The target is the HTH-type transcriptional activator HxlR, from Bacillota.

Target sequence: MATKQELEQYLDELRSCNNENYEGNTECPVKYTLEVIGGKWKLRILVKLLKNDVVRFNELKREIPGITNTMLSNSLRELEKDQLIIRNQYNEMPLRVEYELTNKGKSLLPLLYELYNWGRSQVESNI

Starting minibinder sequence: SLSKKAKKALREYVKIAKKKGVNPVLIKQMTEVGKQQMEGKSDEESLKIAKIMNDKMIPFLLYNQ

Structure prediction before any mutation:
């Protein structure tokens, strides 16, 4: 999806972010992206939701080794606040809560493709 | 408000992805991404998006599903 012209524009914007201020520049798109999907757990959660239509809390916890209830709950709250996921609650006994991606969350899929390609090339060259 | 050609290209993507064995959930997710990317685009641009979906995204989805 990225053309040479788009790549050159991105590099120019990145230089501007670095030259102006480390904060306060809401026009730095890469910084925004890292704040929204960054951290230890968020991207792992998003990948599980991309592969599954709707997922419950305990399913996510089981699928992400090492995550605690608190870590998962906090990560889901942040993803919901940033509008990457939706939390659906159903009035059942016991209470059923499910999570799914928004359209904004789904739009990360091409980004994951590029991250995968870059990462794959580094692992194959033993970085 | 996708054009007739853009909608046809998305249907062809779905047929190919299904034939190749892509997880149905991933097909659904990527189809929605394709719709979003084609919104407001010319037919020529929409067909280029569909080509990327077929040539690059399907193999990626197969490998990572």
């Amino acid at each position: 999806m990225a053309t040479k012209q788009e790549l050159e524009q991105y590099l120019d914007e990145l230089r501007s972010c670095n030259n102006e201020n480390y904060e306060g520049n809401t026009e730095c798109p890469v910084k925004y992206t890292l704040e929204v999907i960054g951290g230890k757990w968020k991207l792992r959660i998003l990948v599980k939701l991309l592969k599954n239509d709707v997922v419950r809390f305990n399913e996510l916890k089981r699928e992400i080794p090492g995550i605690t209830n608190t870590m998962l709950s906090n990560s889901l709250r942040e993803l919901e606040k940033d509008q990457l996921i939706i939390r659906n609650q159903y009035n059942e006994m016991p209470l059923r809560v499910e999570y799914e991606l928004t359209n904004k969350g789904k739009s990360l899929l091409p980004l994951l493709y590029e991250l995968y390609n870059w990462g794959r090339s580094q692992v194959e060259s033993n970085i | 408000s996708l054009s007739k050609k853009a909608k046809k290209a998305l249907r062809e993507y779905v047929k190919i992805a299904k034939k190749k064995g892509v997880n149905p959930v991933l097909i659904k997710q990527m189809t929605e991404v394709g719709k979003q990317q084609m919104e407001g685009k010319s037919d020529e641009e929409s067909l280029k998006i569909a080509k990327i979906m077929n040539d690059k995204m399907i193999p990626f989805l197969l490998y990572n599903q």

Every structure and binding outcome described here is a computer prediction rather than a measurement.

The first variant makes two changes in the binder's third helix, K56->R and M57->R, and is predicted to be severely damaging. In the starting design, both residues lie against the target's Y113, and M57 also reaches its L109. With the arginines, the binder has no reliable placement on the target. A charge in place of methionine may suit this hydrophobic patch poorly, though either change could be responsible. The starting design remains the current lead.

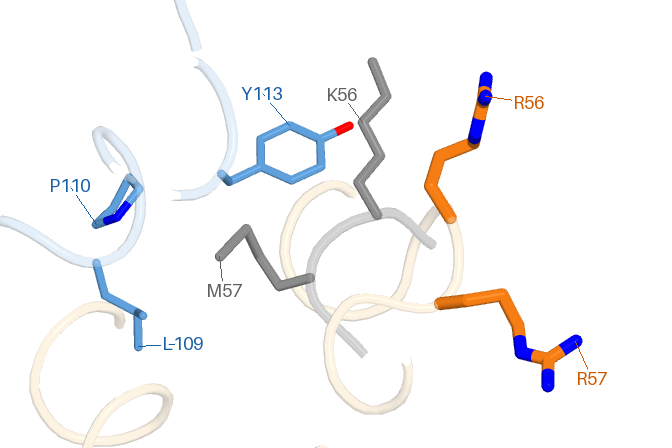
K56->R and M57->R laid onto the earlier design's pose, with old side chains in gray, new ones in orange and target residues L109, P110 and Y113 in blue. In every panel, a dashed line is a polar contact in that particular model; a bond that most other predictions lack is treated as absent in the text.

Q29->N, in the second helix, is predicted to be advantageous. The glutamine rests on the target's L50 and K106 and hydrogen bonds to K106. Asparagine, one carbon shorter, keeps the K106 interactions and forms a hydrogen bond to the backbone of L50. The shorter reach seems to put the amide where the target's main chain can use it. This variant becomes the current lead.

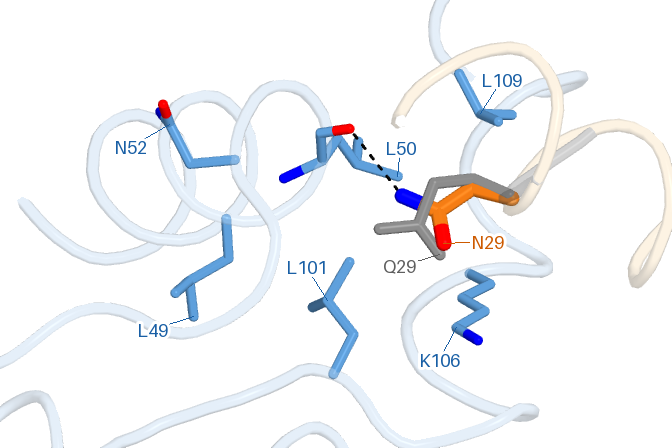
Q29->N among target residues L49, L50, N52, L101, K106 and L109.

Shortening another second-helix side chain with E32->D is predicted to be tolerated, with no clear gain or loss. The glutamate touches the target's N103 and K106 and hydrogen bonds to N103, whereas aspartate forms a salt bridge with K106. Meanwhile, binder N29 loses its hydrogen bond to K106, and binder K28 gives up a salt bridge with target D53 and sits near the like charge of K106. These effects may roughly cancel. The current lead keeps E32.

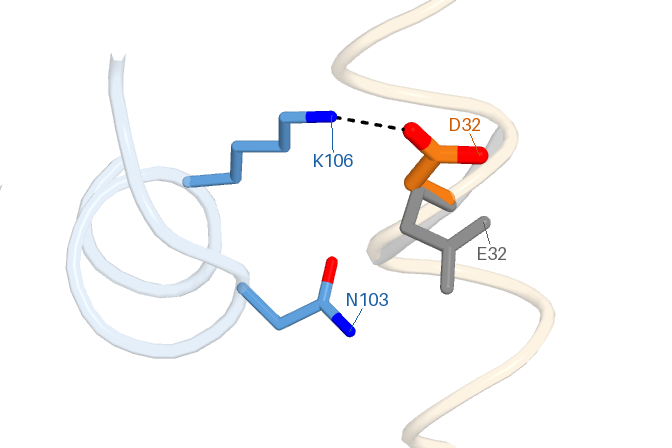
E32->D beside target residues N103 and K106.

Combining N29->M in the second helix with Y63->W in the third is predicted to be highly damaging. Before the changes, N29 hydrogen bonds to the target's L50 backbone and K106, while Y63 leans on target Y116. Afterward, the complex is too uncertain for contacts to be read. Methionine lacks the amide that makes those bonds, which is a plausible cause, but the larger tryptophan could also contribute. Neither change is kept.

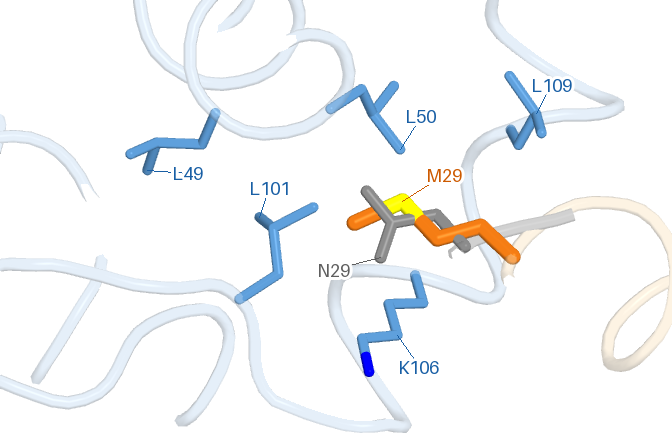
N29->M with target residues L49, L50, L101, K106 and L109.

For N29->Y alone, the prediction is again severe damage. The small amide that bonds to the target's L50 backbone gives way to a large aromatic ring, and no dependable binding arrangement emerges. This time the loss can be assigned to binder position 29. Taken with the advantage of asparagine over glutamine, it suggests a site suited to a short polar side chain.

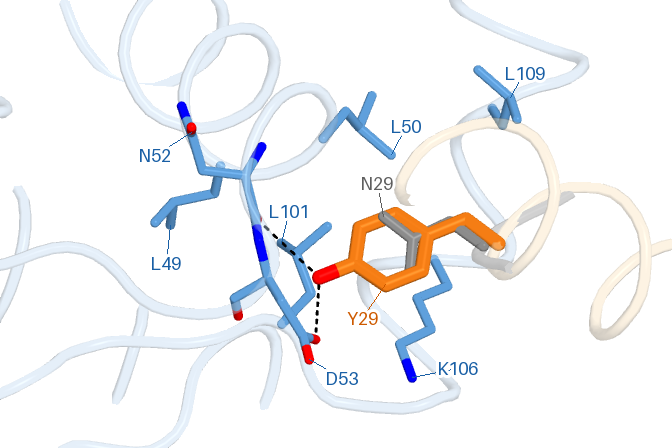
N29->Y surrounded by target residues including L50, D53, L101 and K106.

The next variant pairs E32->G with F60->L and is predicted to be very damaging. In the current lead, E32 meets the target's N103 and K106, and F60, on the third helix, nestles against its L112, Y113 and Y116. The variant cannot be positioned with confidence. Glycine tends to destabilize helices, and leucine offers less surface than phenylalanine to the target's tyrosines, so either change might account for the result.

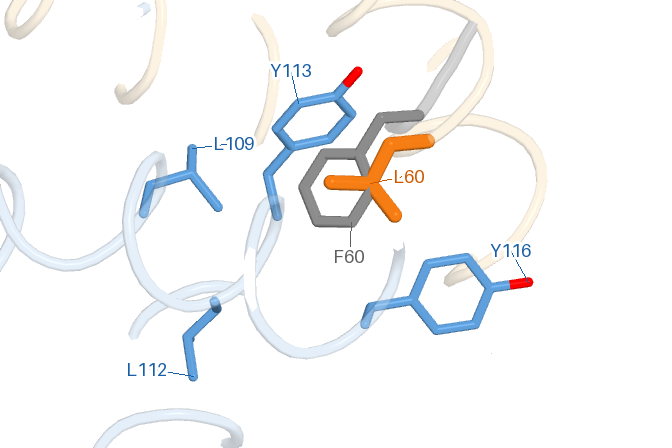
F60->L facing target residues L109, L112, Y113 and Y116.

V25->N and Q37->R, both in the second helix, are together predicted to be damaging. Like valine, the asparagine lies against the target's K51, N52 and D53, and it adds a hydrogen bond to the K51 backbone. The arginine settles onto target P110, which glutamine only grazes, and binder N29 gains packing against target L50. These added contacts do not explain the decline, and the current lead is unchanged.

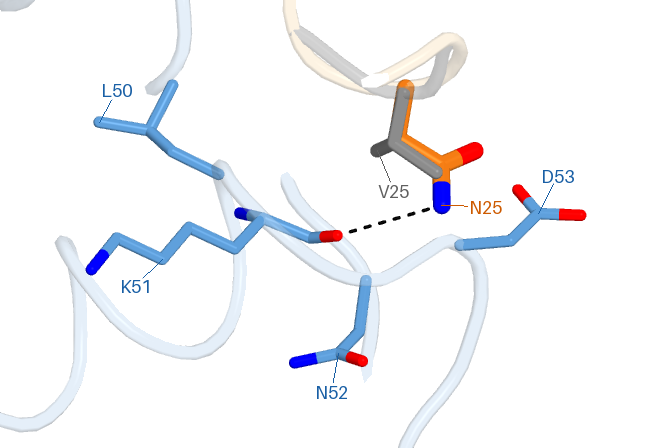
V25->N next to target residues L50, K51, N52 and D53.

One position along the same helix, L26->M is predicted to be damaging as well. Leucine and methionine both sit against the target's L50 and K51, so the contacts offer no clear reason. Perhaps branched leucine fits this surface better than a flexible, unbranched chain. Even an exchange between similar hydrophobic residues can carry a cost, and L26 stays.

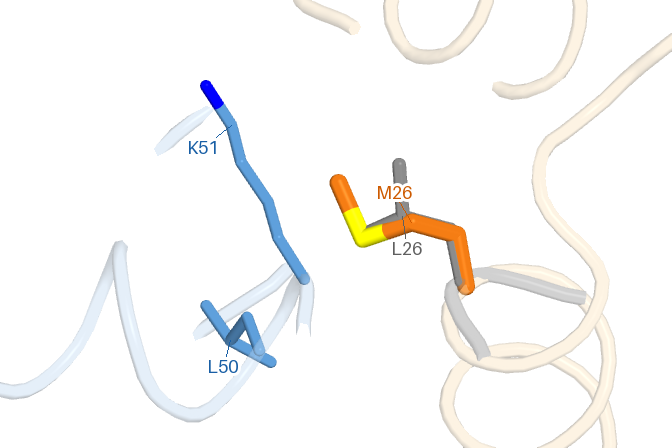
L26->M against target residues L50 and K51.

A variant with Q36->M in the second helix and I52->F in the third is predicted to be advantageous. Methionine keeps glutamine's contact with target N103, although binder E32 loses its hold on that residue. The isoleucine has no consistent contact with the target, but phenylalanine reaches its Y113. A broader hydrophobic interface may be the benefit, though the two changes cannot be credited separately. Both join N29 in the current lead.

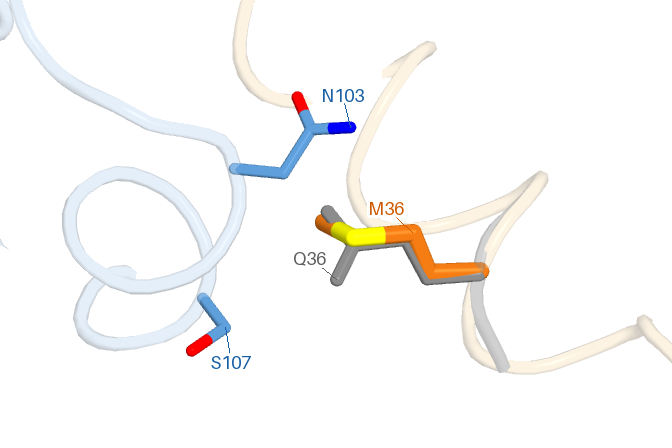
Q36->M near target residues N103 and S107.

Introducing two aspartates, N23->D in the loop before the second helix and V25->D within it, is predicted to be severely damaging. In the current lead, N23 hydrogen bonds to the backbone of target K51, and V25 covers the target's K51, N52 and D53. The variant has no trustworthy bound structure. Unlike asparagine, a charged aspartate side chain cannot donate a hydrogen bond, and the new negative charges may also repel D53. Both changes are dropped.

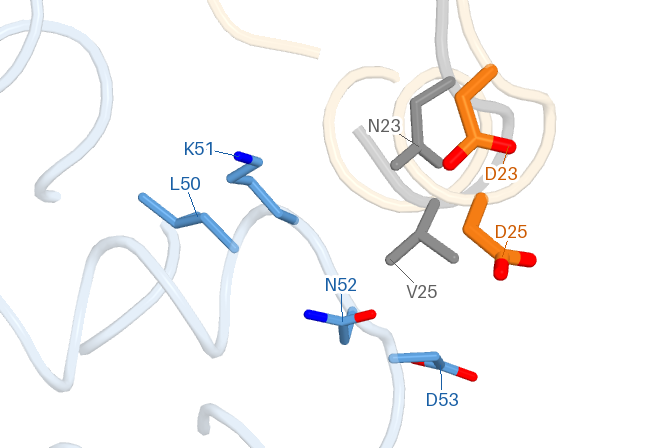
N23->D and V25->D alongside target residues L50, K51, N52 and D53.

With V25->H and M57->F, the predicted effect is strongly damaging. Histidine retains valine's neighbors on the target, K51, N52 and D53, and phenylalanine retains methionine's, L109, P110 and Y113. Binder M36 even gains a contact with target S107. Nothing in these contacts accounts for so large a loss, although rigid rings may fit less comfortably than the residues they replace.

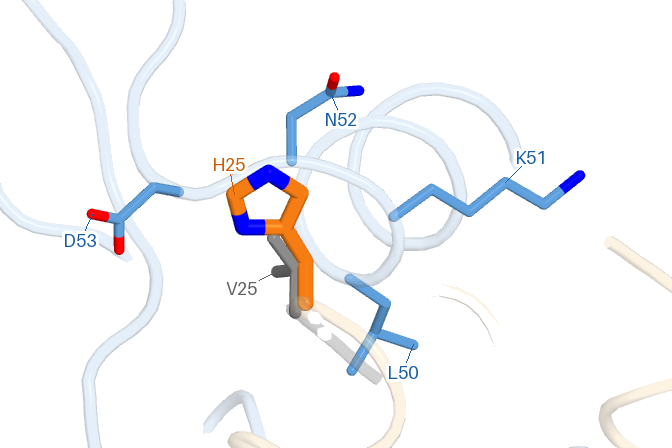
V25->H with target residues L50, K51, N52 and D53.

E32->D returns, now in a binder carrying M36 and F52, and is again predicted to be tolerated, leaving things about level. Here the glutamate simply rests on target K106, and aspartate turns that into a salt bridge. As before, binder K28 loses its own bridge to target D53 and ends up close to the positive K106. One charge pair appears to be traded for another, and the change is not carried forward.

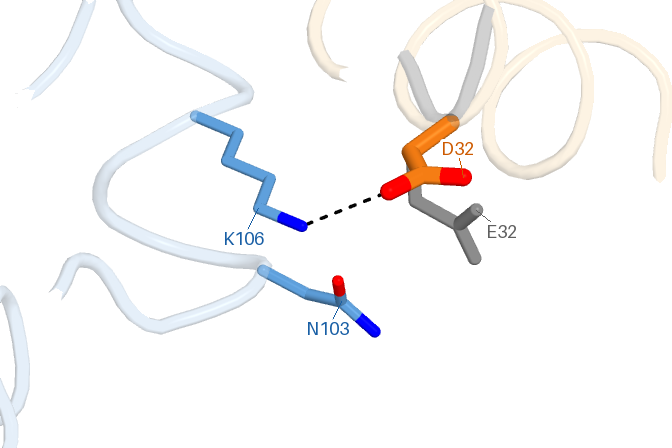
E32->D and the target's N103 and K106.

Making E32->H together with L61->E is predicted to do heavy damage. Histidine exchanges glutamate's contact with target K106 for packing and a hydrogen bond with target N103, while binder M36 loses touch with N103. At position 61 in the third helix, both leucine and glutamate only brush target L109. Competition for N103 could be the trouble, as could a charge beside a hydrophobic surface. The current lead stands.

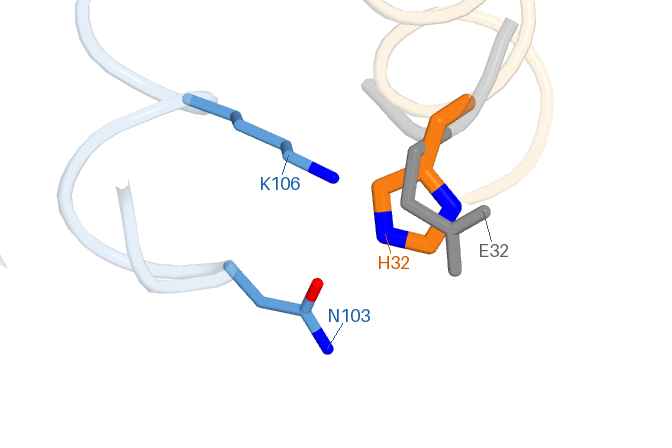
E32->H close to target residues N103 and K106.

The single change L26->H is predicted to be highly damaging. Histidine still lies against the target's L50 and K51 and adds a hydrogen bond to the L50 backbone, while binder N64 loses contact with target Y116. Since methionine also falls short here, the position seems to favor both the shape and the nonpolar character of leucine. A new hydrogen bond may not repay the cost of taking a polar ring out of water.

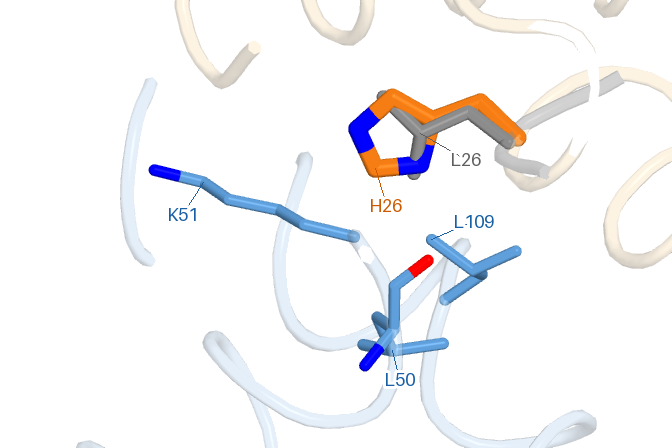
L26->H among target residues L50, K51 and L109.

Two third-helix changes, F52->W and Y63->E, are predicted to be advantageous. Where phenylalanine meets target Y113, tryptophan lies on target P110. Glutamate replaces tyrosine's packing against target Y116 with a hydrogen bond to it and a salt bridge to target R120. Elsewhere, binder V33 reaches target L109 and binder M36 reaches target S107, while binder M57 leaves P110. Matching charges and rearranged packing may both help, but their shares are unknown. The current lead now carries N29, M36, W52 and E63.

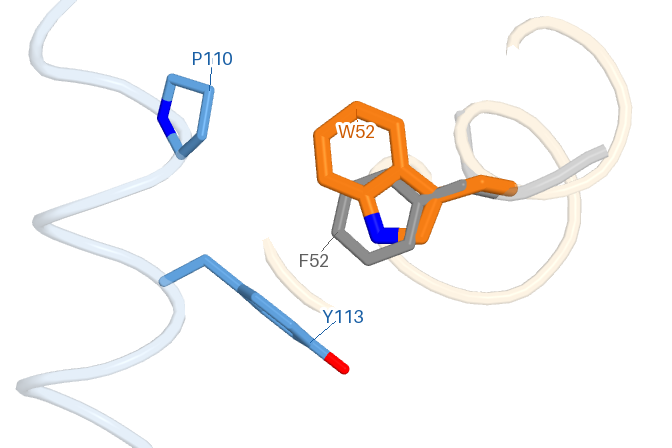
F52->W beside target residues P110 and Y113.

K56->L in the third helix, with Q65->Y at the binder's tail, is predicted to be very damaging. Leucine touches target Y113 just as lysine does. Tyrosine settles against the target's V47 and K51, where glutamine only skims K51. Binder N29 picks up a hydrogen bond to target K106, but the backbone hydrogen bond between binder N64 and target K51 disappears. The bulky terminal ring may shift the end of the helix, though the loss of lysine could matter too. Neither change is adopted.

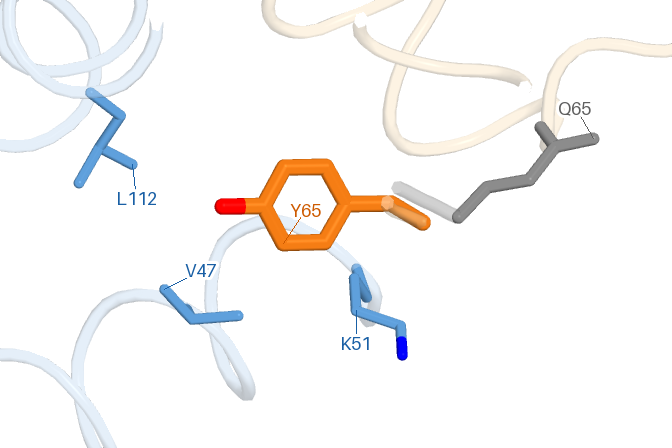
Q65->Y with target residues V47, K51 and L112.

Severe damage is also predicted for N29->Y combined with N64->Y. At position 29, tyrosine loses asparagine's bond to the target's L50 backbone, lies against its L50, L101 and K106, and hydrogen bonds to its N52 and D53. At position 64, packing moves from target Y116 to target V47 and K51, with the backbone bond intact. Binder E32 gains a salt bridge to K106, but binder L26 and V33 lose target K51 and L109, respectively. The rings may be unsettling their neighbors, and the outcome agrees with that of N29->Y alone.

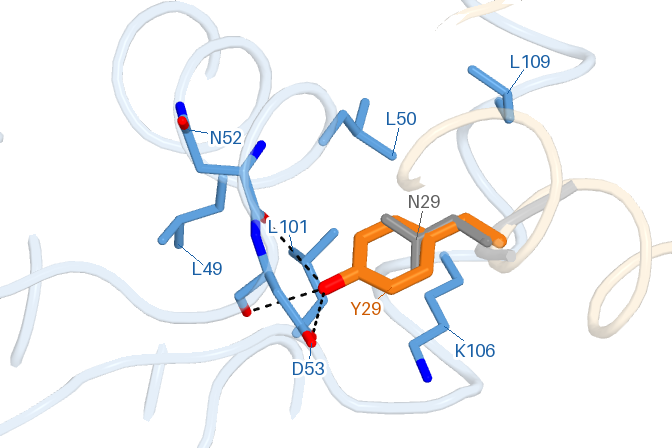
N29->Y amid target residues including L50, N52, D53, L101 and K106.

F60->L with N64->A, both in the third helix, is predicted to be strongly damaging. Phenylalanine contacts the target's L112, Y113 and Y116, whereas leucine contacts its Y113, E114 and N117. Alanine preserves the backbone bond to target K51 and the contact with Y116, and also touches Y113. Binder K56 gains a salt bridge to E114, and binder V33 loses target L109. The pattern suggests a helix that has slipped along the target, perhaps for want of the aromatic ring, although F60->L is never tested alone.

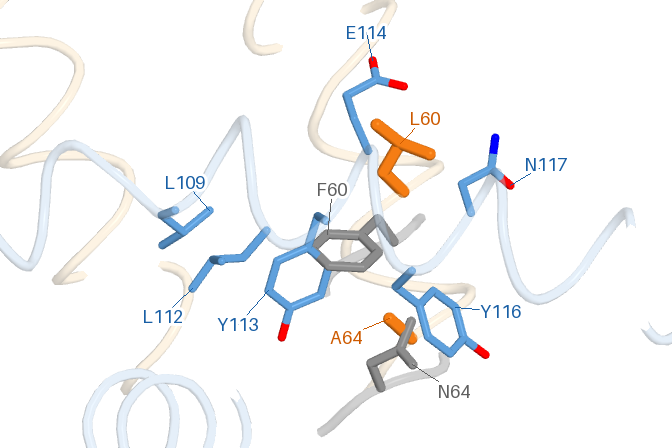
F60->L and N64->A with target residues L109, L112, Y113, E114, Y116 and N117.

The best design overall differs from the start by Q29->N, Q36->M, I52->W and Y63->E. Together these changes are predicted to be highly advantageous, and the interface is modelled with confidence.

Its sequence is: SLSKKAKKALREYVKIAKKKGVNPVLIKNMTEVGKMQMEGKSDEESLKIAKWMNDKMIPFLLENQ

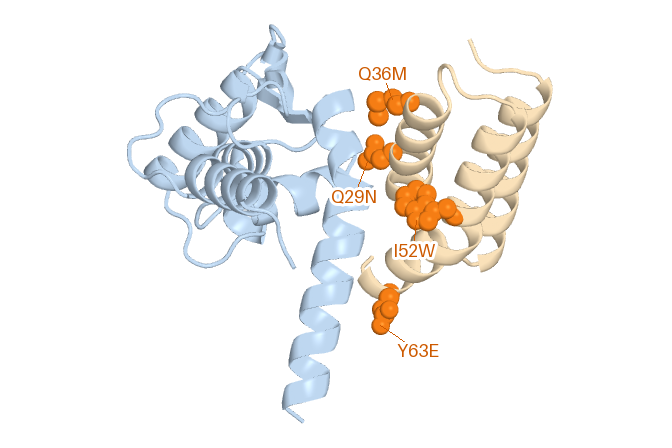
The whole final complex, with the target in pale blue, the binder in pale orange and the side chains that differ from the start as orange spheres.

The predictions favor a binder that engages two neighboring parts of HxlR. Along the target's L50 to D53 stretch, they favor compact side chains and hydrogen bonds to the backbone. The clearest evidence, from single changes, supports leucine at binder position 26 and asparagine at 29. The binder's N23, V25 and N64 also hold this stretch, and its K28 supplies a positive partner for target D53.

Along the target's N103 to R120 stretch, the predictions favor broad hydrophobic coverage from the binder's M30, V33, M36, W52, M57 and F60, with its K56 lying on target Y113 and an acidic residue at position 63 facing target Y116 and R120. These preferences come from contacts and paired changes, so each is less certain individually. Binder position 32 accepts either glutamate or aspartate.

The predictions disfavor a bulky ring at binder position 29 and methionine or histidine at 26. With the same caution about paired changes, they also argue against polar replacements for V25, new charges at 23, 57 or 61, a smaller residue in place of F60, and tyrosine at 64 or 65. Several variants gain contacts and still fare worse, so the favored approach is to extend the interface while preserving the fit it already has.